Interviewer: The target is a hemerythrin-like domain-containing protein from the Microgenomates group: MAKIFYDHLIIIEEVVAVLDEHNLPNDKRVELLKLIDQTLHHEILDVILTHLPKEKHEMFLTKFHNTPHDPALMNMLKDHIEIDIEKVILKRANTTKGKLTKSIRRHAVAG

The starting binder is an antibody Fv: VH: QVQLVQSGAEVKKPGSSVKVSCKASGGSFLNSIISWVRQAPGQGLEWMGGINPILGTANYAQKFQGRVTITADESTSTAYMELSSLRSEDTAVYYCARKLLDDVYYHHLDVWGQGTMVTVSS VL: QSVLTQPPSVSGAPGQRVTISCTGGNSDSGFRDYVHWYQQLPGAAPKLLIYGDEKRASGVPDRFSGSQSGTSASLAITGLQADDEADYYCQSYDYKQKAYFFGGGTQLTVL

Predicted starting complex, target first:
Amino acid sequence: MAKIFYDHLIIIEEVVAVLDEHNLPNDKRVELLKLIDQTLHHEILDVILTHLPKEKHEMFLTKFHNTPHDPALMNMLKDHIEIDIEKVILKRANTTKGKLTKSIRRHAVAG
Amino acid sequence: QVQLVQSGAEVKKPGSSVKVSCKASGGSFLNSIISWVRQAPGQGLEWMGGINPILGTANYAQKFQGRVTITADESTSTAYMELSSLRSEDTAVYYCARKLLDDVYYHHLDVWGQGTMVTVSS
Amino acid sequence: QSVLTQPPSVSGAPGQRVTISCTGGNSDSGFRDYVHWYQQLPGAAPKLLIYGDEKRASGVPDRFSGSQSGTSASLAITGLQADDEADYYCQSYDYKQKAYFFGGGTQLTVL
């Protein structure tokens, strides 16, 4: 998984621990980890772009695509977003982790 | 080679409801966001809403808020769209289409179902 | 409200070049996210043609191209063929409404 400038706000280990309670085959475990990662990053980008002024979306996405780990990305968000965007990201990450935990338990029981 | 296969055509009376299914095969249902798009005869495409199946969260176009319900059944890899209080202007082809979660930059619909004709007539 | 405006129809002779415009009219910001293009042949479901303003979907010939400048996007078709006769839709995304929105469609006639 590539490093991203907001990774410090996503503590994925809680969800990974729930996944590992189910002793899944390695190929299914790898698949679910990829889905967890993709889902978390999709939700975080969604909340960022919801709060970032629309005229700044292209500039942010271009820089994010080229240098996704650059801490300057967070400074850019803070310069253009009046609310505490780190708190907003953290809240969305926690909500998403809760939903993922429920989905993992449903999926693992069905399998 | 993901395919989206929809339920068959329906004829409905005004005031009733319709529920259309969209089954994903040949790929992972959980790495997709499923949208519903309708097209009245001779008209353009109109987005109705979509669902993230792994999270169970749905979003709806404001025009349809309160009349449309979109759900997903992960065990059967099937999404559903239910439209209530049908009127004659709801006569249309209803498509499901998907966006991959992998593509965090683009909001495009890369796979479409075959469409389901819903006719509302008295 | 996010609105994409397309001409209702365009026409061209075989072998010619045609373009289809897609102009974003959003009174709130005047900008939009990436534009995607779909081809809808008579009686068929829409098919993704161009995504991310300029990228061709798998299997799309290079005589189809997309471009973007400011709030306007364009689909170009060179070497026009009879089987290009179809409806063409542009589409983008509104992060505030979390909604997809389509242009009104353009009917291409090959004379």

Where is the site?

Designer: On the target's helices, where leucines sit among histidines and charged residues. Every structure and binding outcome here is computed, and none is measured. HC and LC denote the binder's heavy and light chains, each numbered sequentially.

Interviewer: Each step is compared with the incumbent, the best design so far. Would I regret ordering HC p.Ile33Gln?

Designer: Probably; predicted binding gets far worse. HC Ile33, in CDR-H1, rests against target His42. Glutamine leaves no reliable model of the complex, suggesting that a polar amide replaces this nonpolar contact poorly.

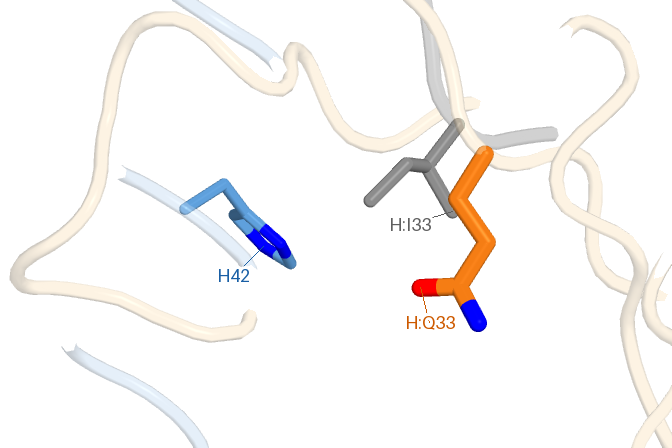
HC p.Ile33Gln beside target His42, with the old side chain gray, the new one orange and target residues blue. Here and below, any dashes link polar atoms that lie close in one sampled model; the text goes by what most predictions agree on, which may be fewer bonds.

Interviewer: What is the net effect of HC p.Ile33Leu, p.Leu55Asp and p.Tyr105Lys together?

Designer: A large predicted loss, with no dependable placement of the binder. In the incumbent, HC Ile33 meets target His42, and HC Tyr105 meets target Leu61, Phe64 and His65. HC Leu55 nestles among target Thr39, Glu43, Lys99 and Leu100. Burying aspartate near that glutamate could be costly, but no substitution is isolated.

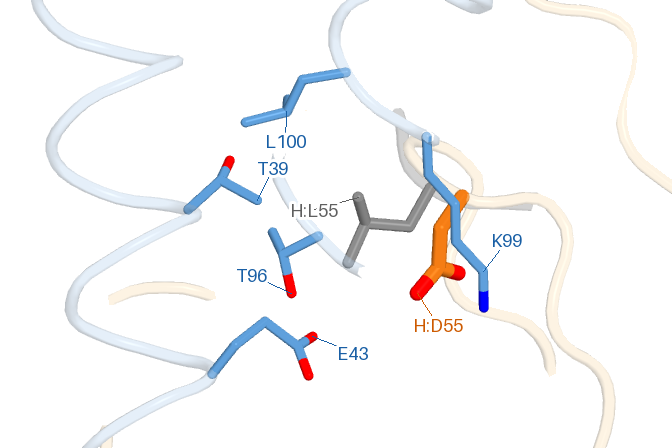
HC p.Leu55Asp with target Thr39, Glu43, Lys99 and Leu100.

Interviewer: Compared with the incumbent, does binding improve with HC p.Asn31Ser, p.Asp102Pro and p.Tyr105Glu?

Designer: Yes, predicted binding improves, and all three carry forward. HC Ser31 only grazes target Leu35 and Gln38, where asparagine leaned on the leucine. In CDR-H3, Pro102 keeps aspartate's contact with target Gln38 and may stiffen the loop. HC Glu105 keeps target Leu61, gives up Phe64 and hydrogen-bonds to His65. Any of these changes could contribute.

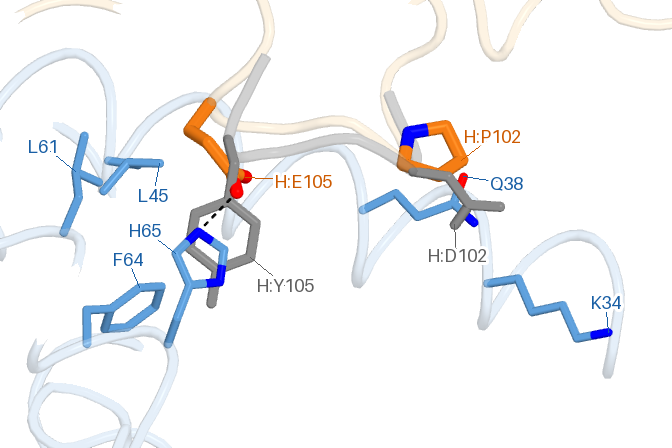
HC p.Tyr105Glu and p.Asp102Pro with target Gln38, Leu61, Phe64 and His65.

Interviewer: Does HC p.Leu30Ile improve binding, or is it a liability?

Designer: It's predicted to be a serious liability. Both side chains reach target Leu35 from CDR-H1, so the contacts don't explain it. Isoleucine branches nearer the backbone, which might strain the loop.

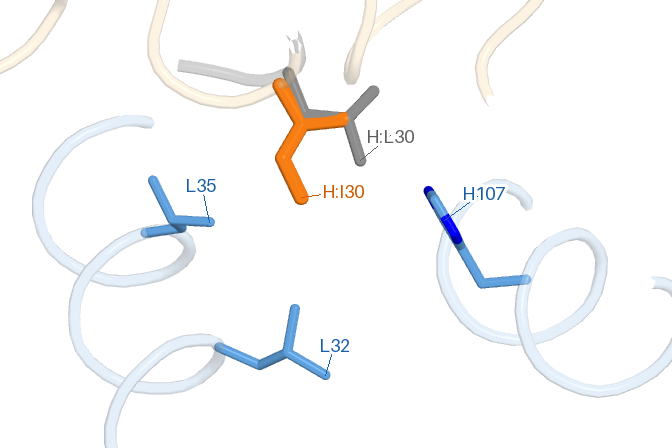
HC p.Leu30Ile with target Leu32, Leu35 and His107.

Interviewer: Does LC p.Glu54Ser bind less or more avidly than the incumbent?

Designer: More avidly, by prediction, and it becomes the incumbent. Neither residue at this CDR-L2 position makes lasting contact with the target, so the cause is unclear. Removing a negative charge might help indirectly.

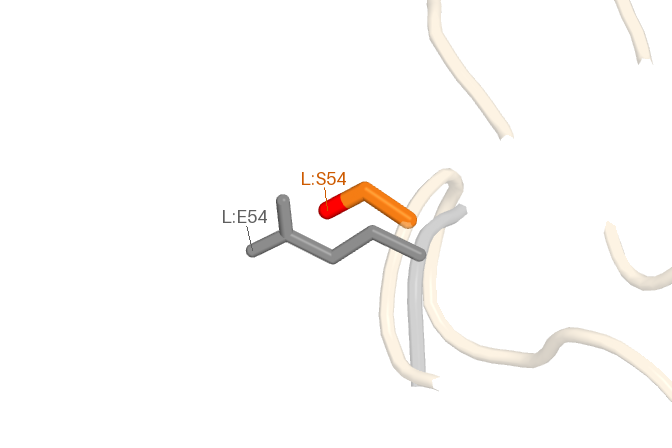
LC p.Glu54Ser, with no target residue near enough to draw.

Interviewer: Is LC p.Tyr95Asn a gain-of-affinity substitution?

Designer: No, computed affinity falls sharply. Tyr95, in CDR-L3, lies across target Asp46, Leu49 and His57, whereas asparagine meets only target Thr50. LC Asp33 also loses its hydrogen bond to target His57. The small amide probably cannot cover the same surface.

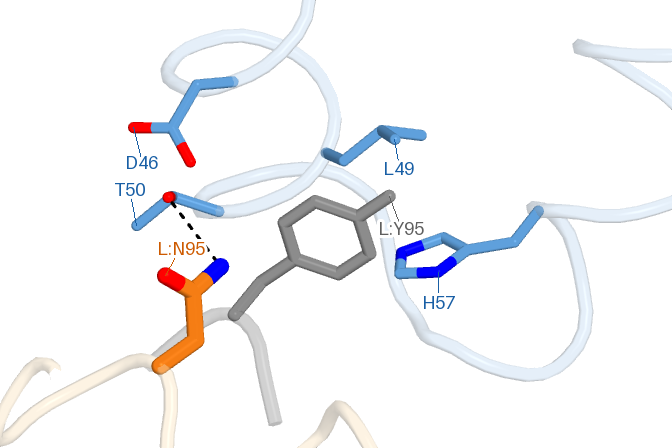
LC p.Tyr95Asn with target Asp46, Leu49, Thr50 and His57.

Interviewer: Is LC p.Tyr93Ala something I'd regret ordering?

Designer: Probably; modelled binding is much weaker. LC Tyr93 merely brushes target Asp46, and alanine loses that touch. Hydrogen bonds elsewhere also disappear, from HC Glu105 to target His65 and from LC Asp33 to target His57. The ring may brace the surrounding loops.

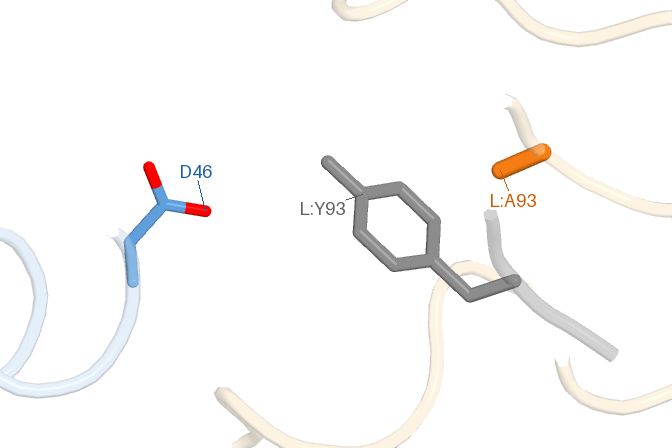
LC p.Tyr93Ala with target Asp46.

Interviewer: What is the net effect of HC p.Glu105Gln with LC p.Tyr95Phe and p.Lys98Ser?

Designer: A large loss in predicted binding. HC Gln105 hydrogen-bonds to target Glu58 instead of His65 and touches Leu61. LC Phe95 trades tyrosine's partners for target Thr50. LC Ser98 loses lysine's salt bridge to target Asp46 and hydrogen bond to Thr50.

The binder also shifts. HC His107 gains a hydrogen bond to target Asp46, LC Arg32 gains one to the backbone of target Thr50, and LC Tyr34 meets target Lys54. Meanwhile HC Ile54 leaves target Leu100, and LC Asp33 loses its bond to target His57. The new contacts apparently don't compensate, and the blame can't be apportioned.

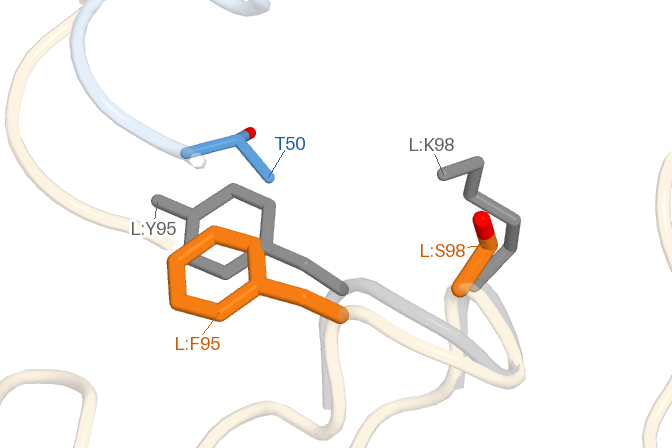
LC p.Tyr95Phe and p.Lys98Ser with target Thr50, the old binder overlaid on the new pose.

Interviewer: Against the incumbent, does HC p.Leu55Val improve binding?

Designer: No, predicted binding declines steeply. From CDR-H2, leucine reaches target Thr39, Glu43, Lys99 and Leu100; valine keeps only Lys99. Though hydrophobic, it seems too short for the space.

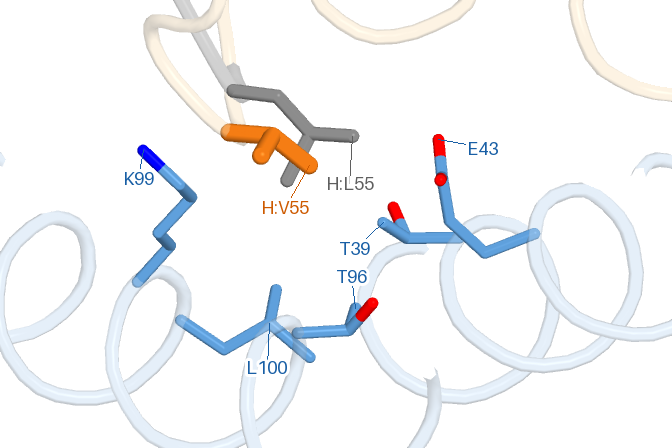
HC p.Leu55Val with target Thr39, Glu43, Lys99 and Leu100.

Interviewer: Is LC p.Lys98Tyr an improvement or a liability?

Designer: A major predicted liability. Tyrosine finds no steady partner, and both LC Asp33 and LC Tyr95 lose target His57. Lysine sits near the similarly charged target Arg92, but its bonds to target Asp46 and Thr50 appear to outweigh that repulsion.

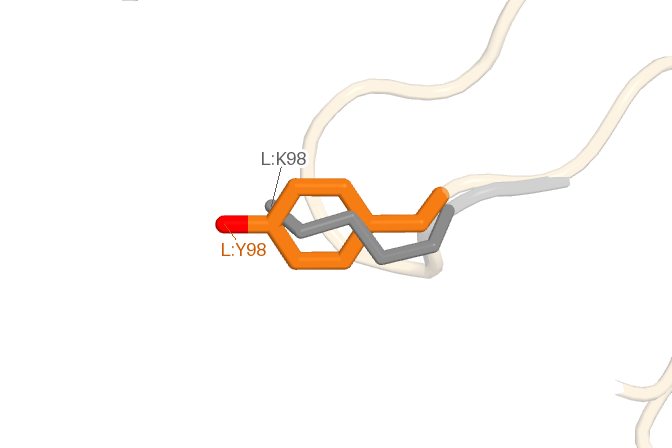
LC p.Lys98Tyr, the old binder overlaid on the new pose, with no target residue close enough to show.

Interviewer: With HC p.Ile54Glu, HC p.Pro102Tyr and LC p.Ser29Tyr, does it bind less or more avidly?

Designer: Far less avidly, the prediction says, and no convincing complex emerges. In the incumbent, HC Ile54 touches target Leu35 and Leu100, HC Pro102 touches target Gln38, and LC Ser29 has no regular partner. A charge between leucines is a plausible culprit, though the other substitutions may matter too.

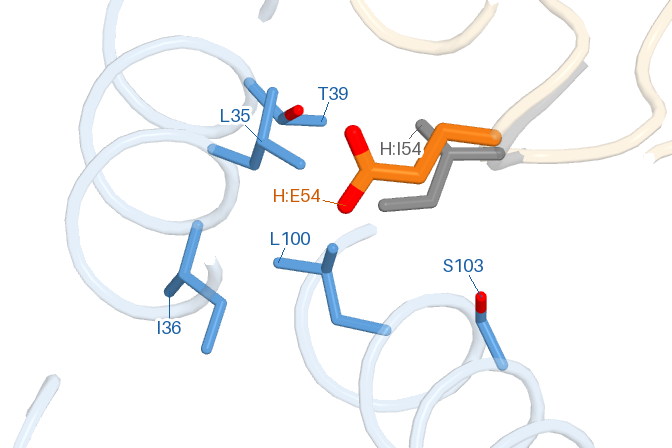
HC p.Ile54Glu with target Leu35, Thr39, Leu100 and Ser103.

Interviewer: Does LC p.Ser29Asp bring a gain in affinity?

Designer: No, predicted affinity is about unchanged, so the incumbent stays. Serine makes no sustained contact, while aspartate lies near target Glu55. Any repulsion between those acids seems to cost little.

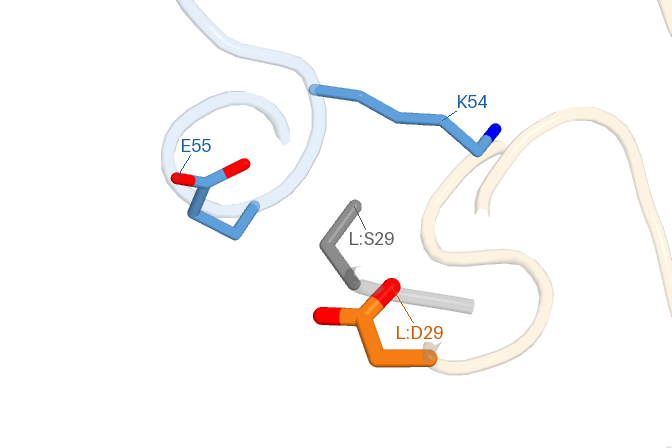
LC p.Ser29Asp with target Lys54 and Glu55.

Interviewer: Would I regret ordering HC p.Thr57Ile with LC p.Ser29Arg and p.Tyr34Glu?

Designer: Probably; binding is expected to be far worse. HC Ile57 keeps threonine's contact with target Lys99, and LC Arg29 remains unengaged, like serine. LC Glu34 loses tyrosine's packing against target Leu61, and the bond from LC Asp33 to target His57 goes. Losing the ring may be responsible, but that isn't isolated.

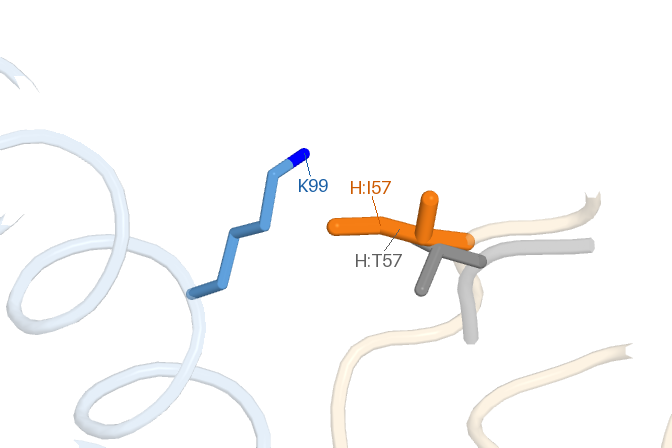
HC p.Thr57Ile with target Lys99.

Interviewer: What is the net effect of LC p.Gly30Val?

Designer: A net loss in modelled binding. Glycine skims target Lys54, and valine holds no contact. That difference explains little; perhaps CDR-L1 needs glycine's backbone freedom.

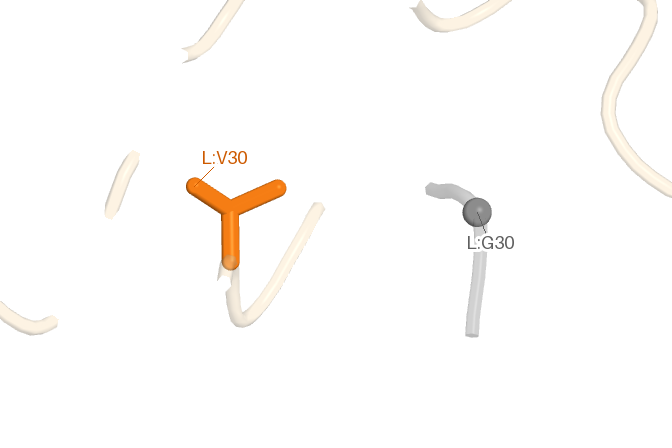
LC p.Gly30Val, the old binder overlaid on the new pose, with no target residue within drawing range.

Interviewer: Does HC p.Leu55Phe bind better than the incumbent?

Designer: No, predicted binding declines greatly. Leucine's seat among target Thr39, Glu43, Lys99 and Leu100 gives way to an uncertain pose. Taken with valine and aspartate, this suggests a space suited to a nonpolar side chain of leucine's size and shape.

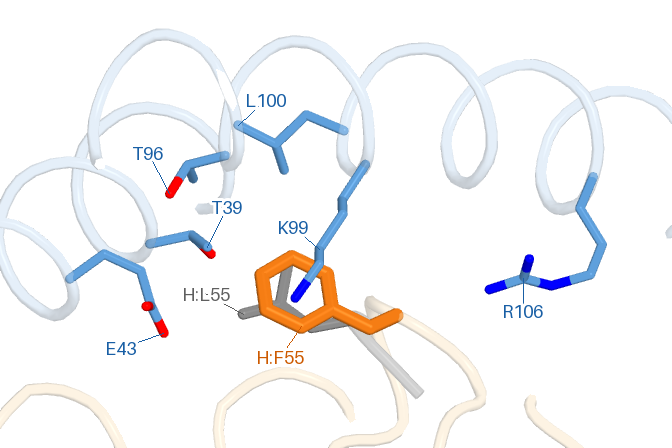
HC p.Leu55Phe with target Thr39, Glu43, Lys99 and Leu100.

Interviewer: Do HC p.Ser31Lys, p.Val104Ile and p.Tyr106Pro improve binding, or are they a liability?

Designer: Together, a predicted liability. HC Lys31 still grazes target Leu35 but no longer Gln38. HC Ile104 keeps target Leu45 and exchanges His42 for Phe64. HC Pro106 loses tyrosine's faint touch on target His65 and might distort CDR-H3. Their separate effects are unknown.

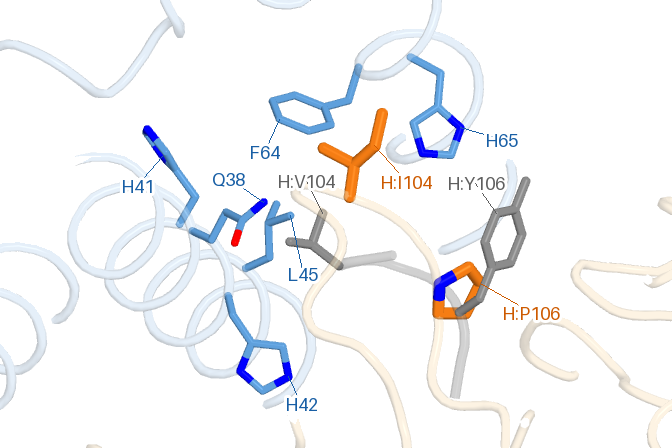
HC p.Val104Ile and p.Tyr106Pro with target His42, Leu45, Phe64 and His65.

Interviewer: Which design is best overall?

Designer: The one carrying HC p.Asn31Ser, p.Asp102Pro and p.Tyr105Glu plus LC p.Glu54Ser, predicted to bind far better than the start: VH: QVQLVQSGAEVKKPGSSVKVSCKASGGSFLSSIISWVRQAPGQGLEWMGGINPILGTANYAQKFQGRVTITADESTSTAYMELSSLRSEDTAVYYCARKLLPDVEYHHLDVWGQGTMVTVSS VL: QSVLTQPPSVSGAPGQRVTISCTGGNSDSGFRDYVHWYQQLPGAAPKLLIYGDSKRASGVPDRFSGSQSGTSASLAITGLQADDEADYYCQSYDYKQKAYFFGGGTQLTVL

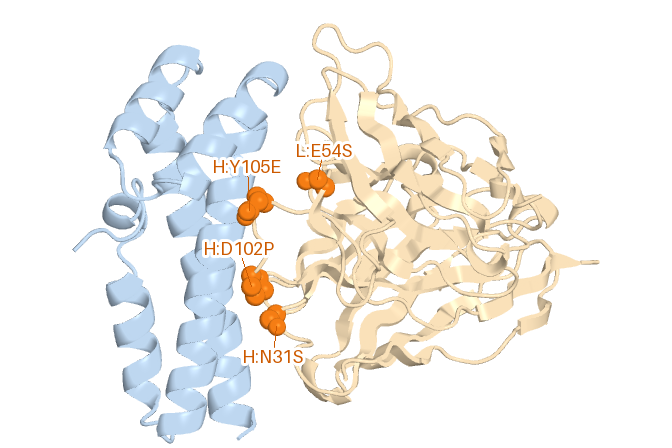
The final complex, target pale blue and binder pale orange, with side chains that differ from the start as orange spheres.

Interviewer: What does this target want from a binder?

Designer: The predictions favor closely fitted aliphatic side chains: HC Leu30 and Ile54 against target Leu35, HC Ile33, Leu101 and Val104 against target His42, and HC Leu55 among target Thr39, Glu43, Lys99 and Leu100. They favor rings at LC Tyr95, over target Leu49 and His57, at LC Tyr93, probably as support, and possibly at LC Tyr34, on target Leu61.

The preferred model pairs LC Lys98 with target Asp46 and HC Glu74 with target Arg106, with hydrogen bonds from HC Glu105 to target His65 and LC Asp33 to target His57. HC Ser31, Pro102 and Glu105 are favored as a set, and LC Ser54 individually.

The predictions discourage polar replacements in the hydrophobic contacts, removing LC Lys98, and valine at LC Gly30. Even conservative hydrophobic swaps at HC Leu30 and Leu55 carry a large predicted cost.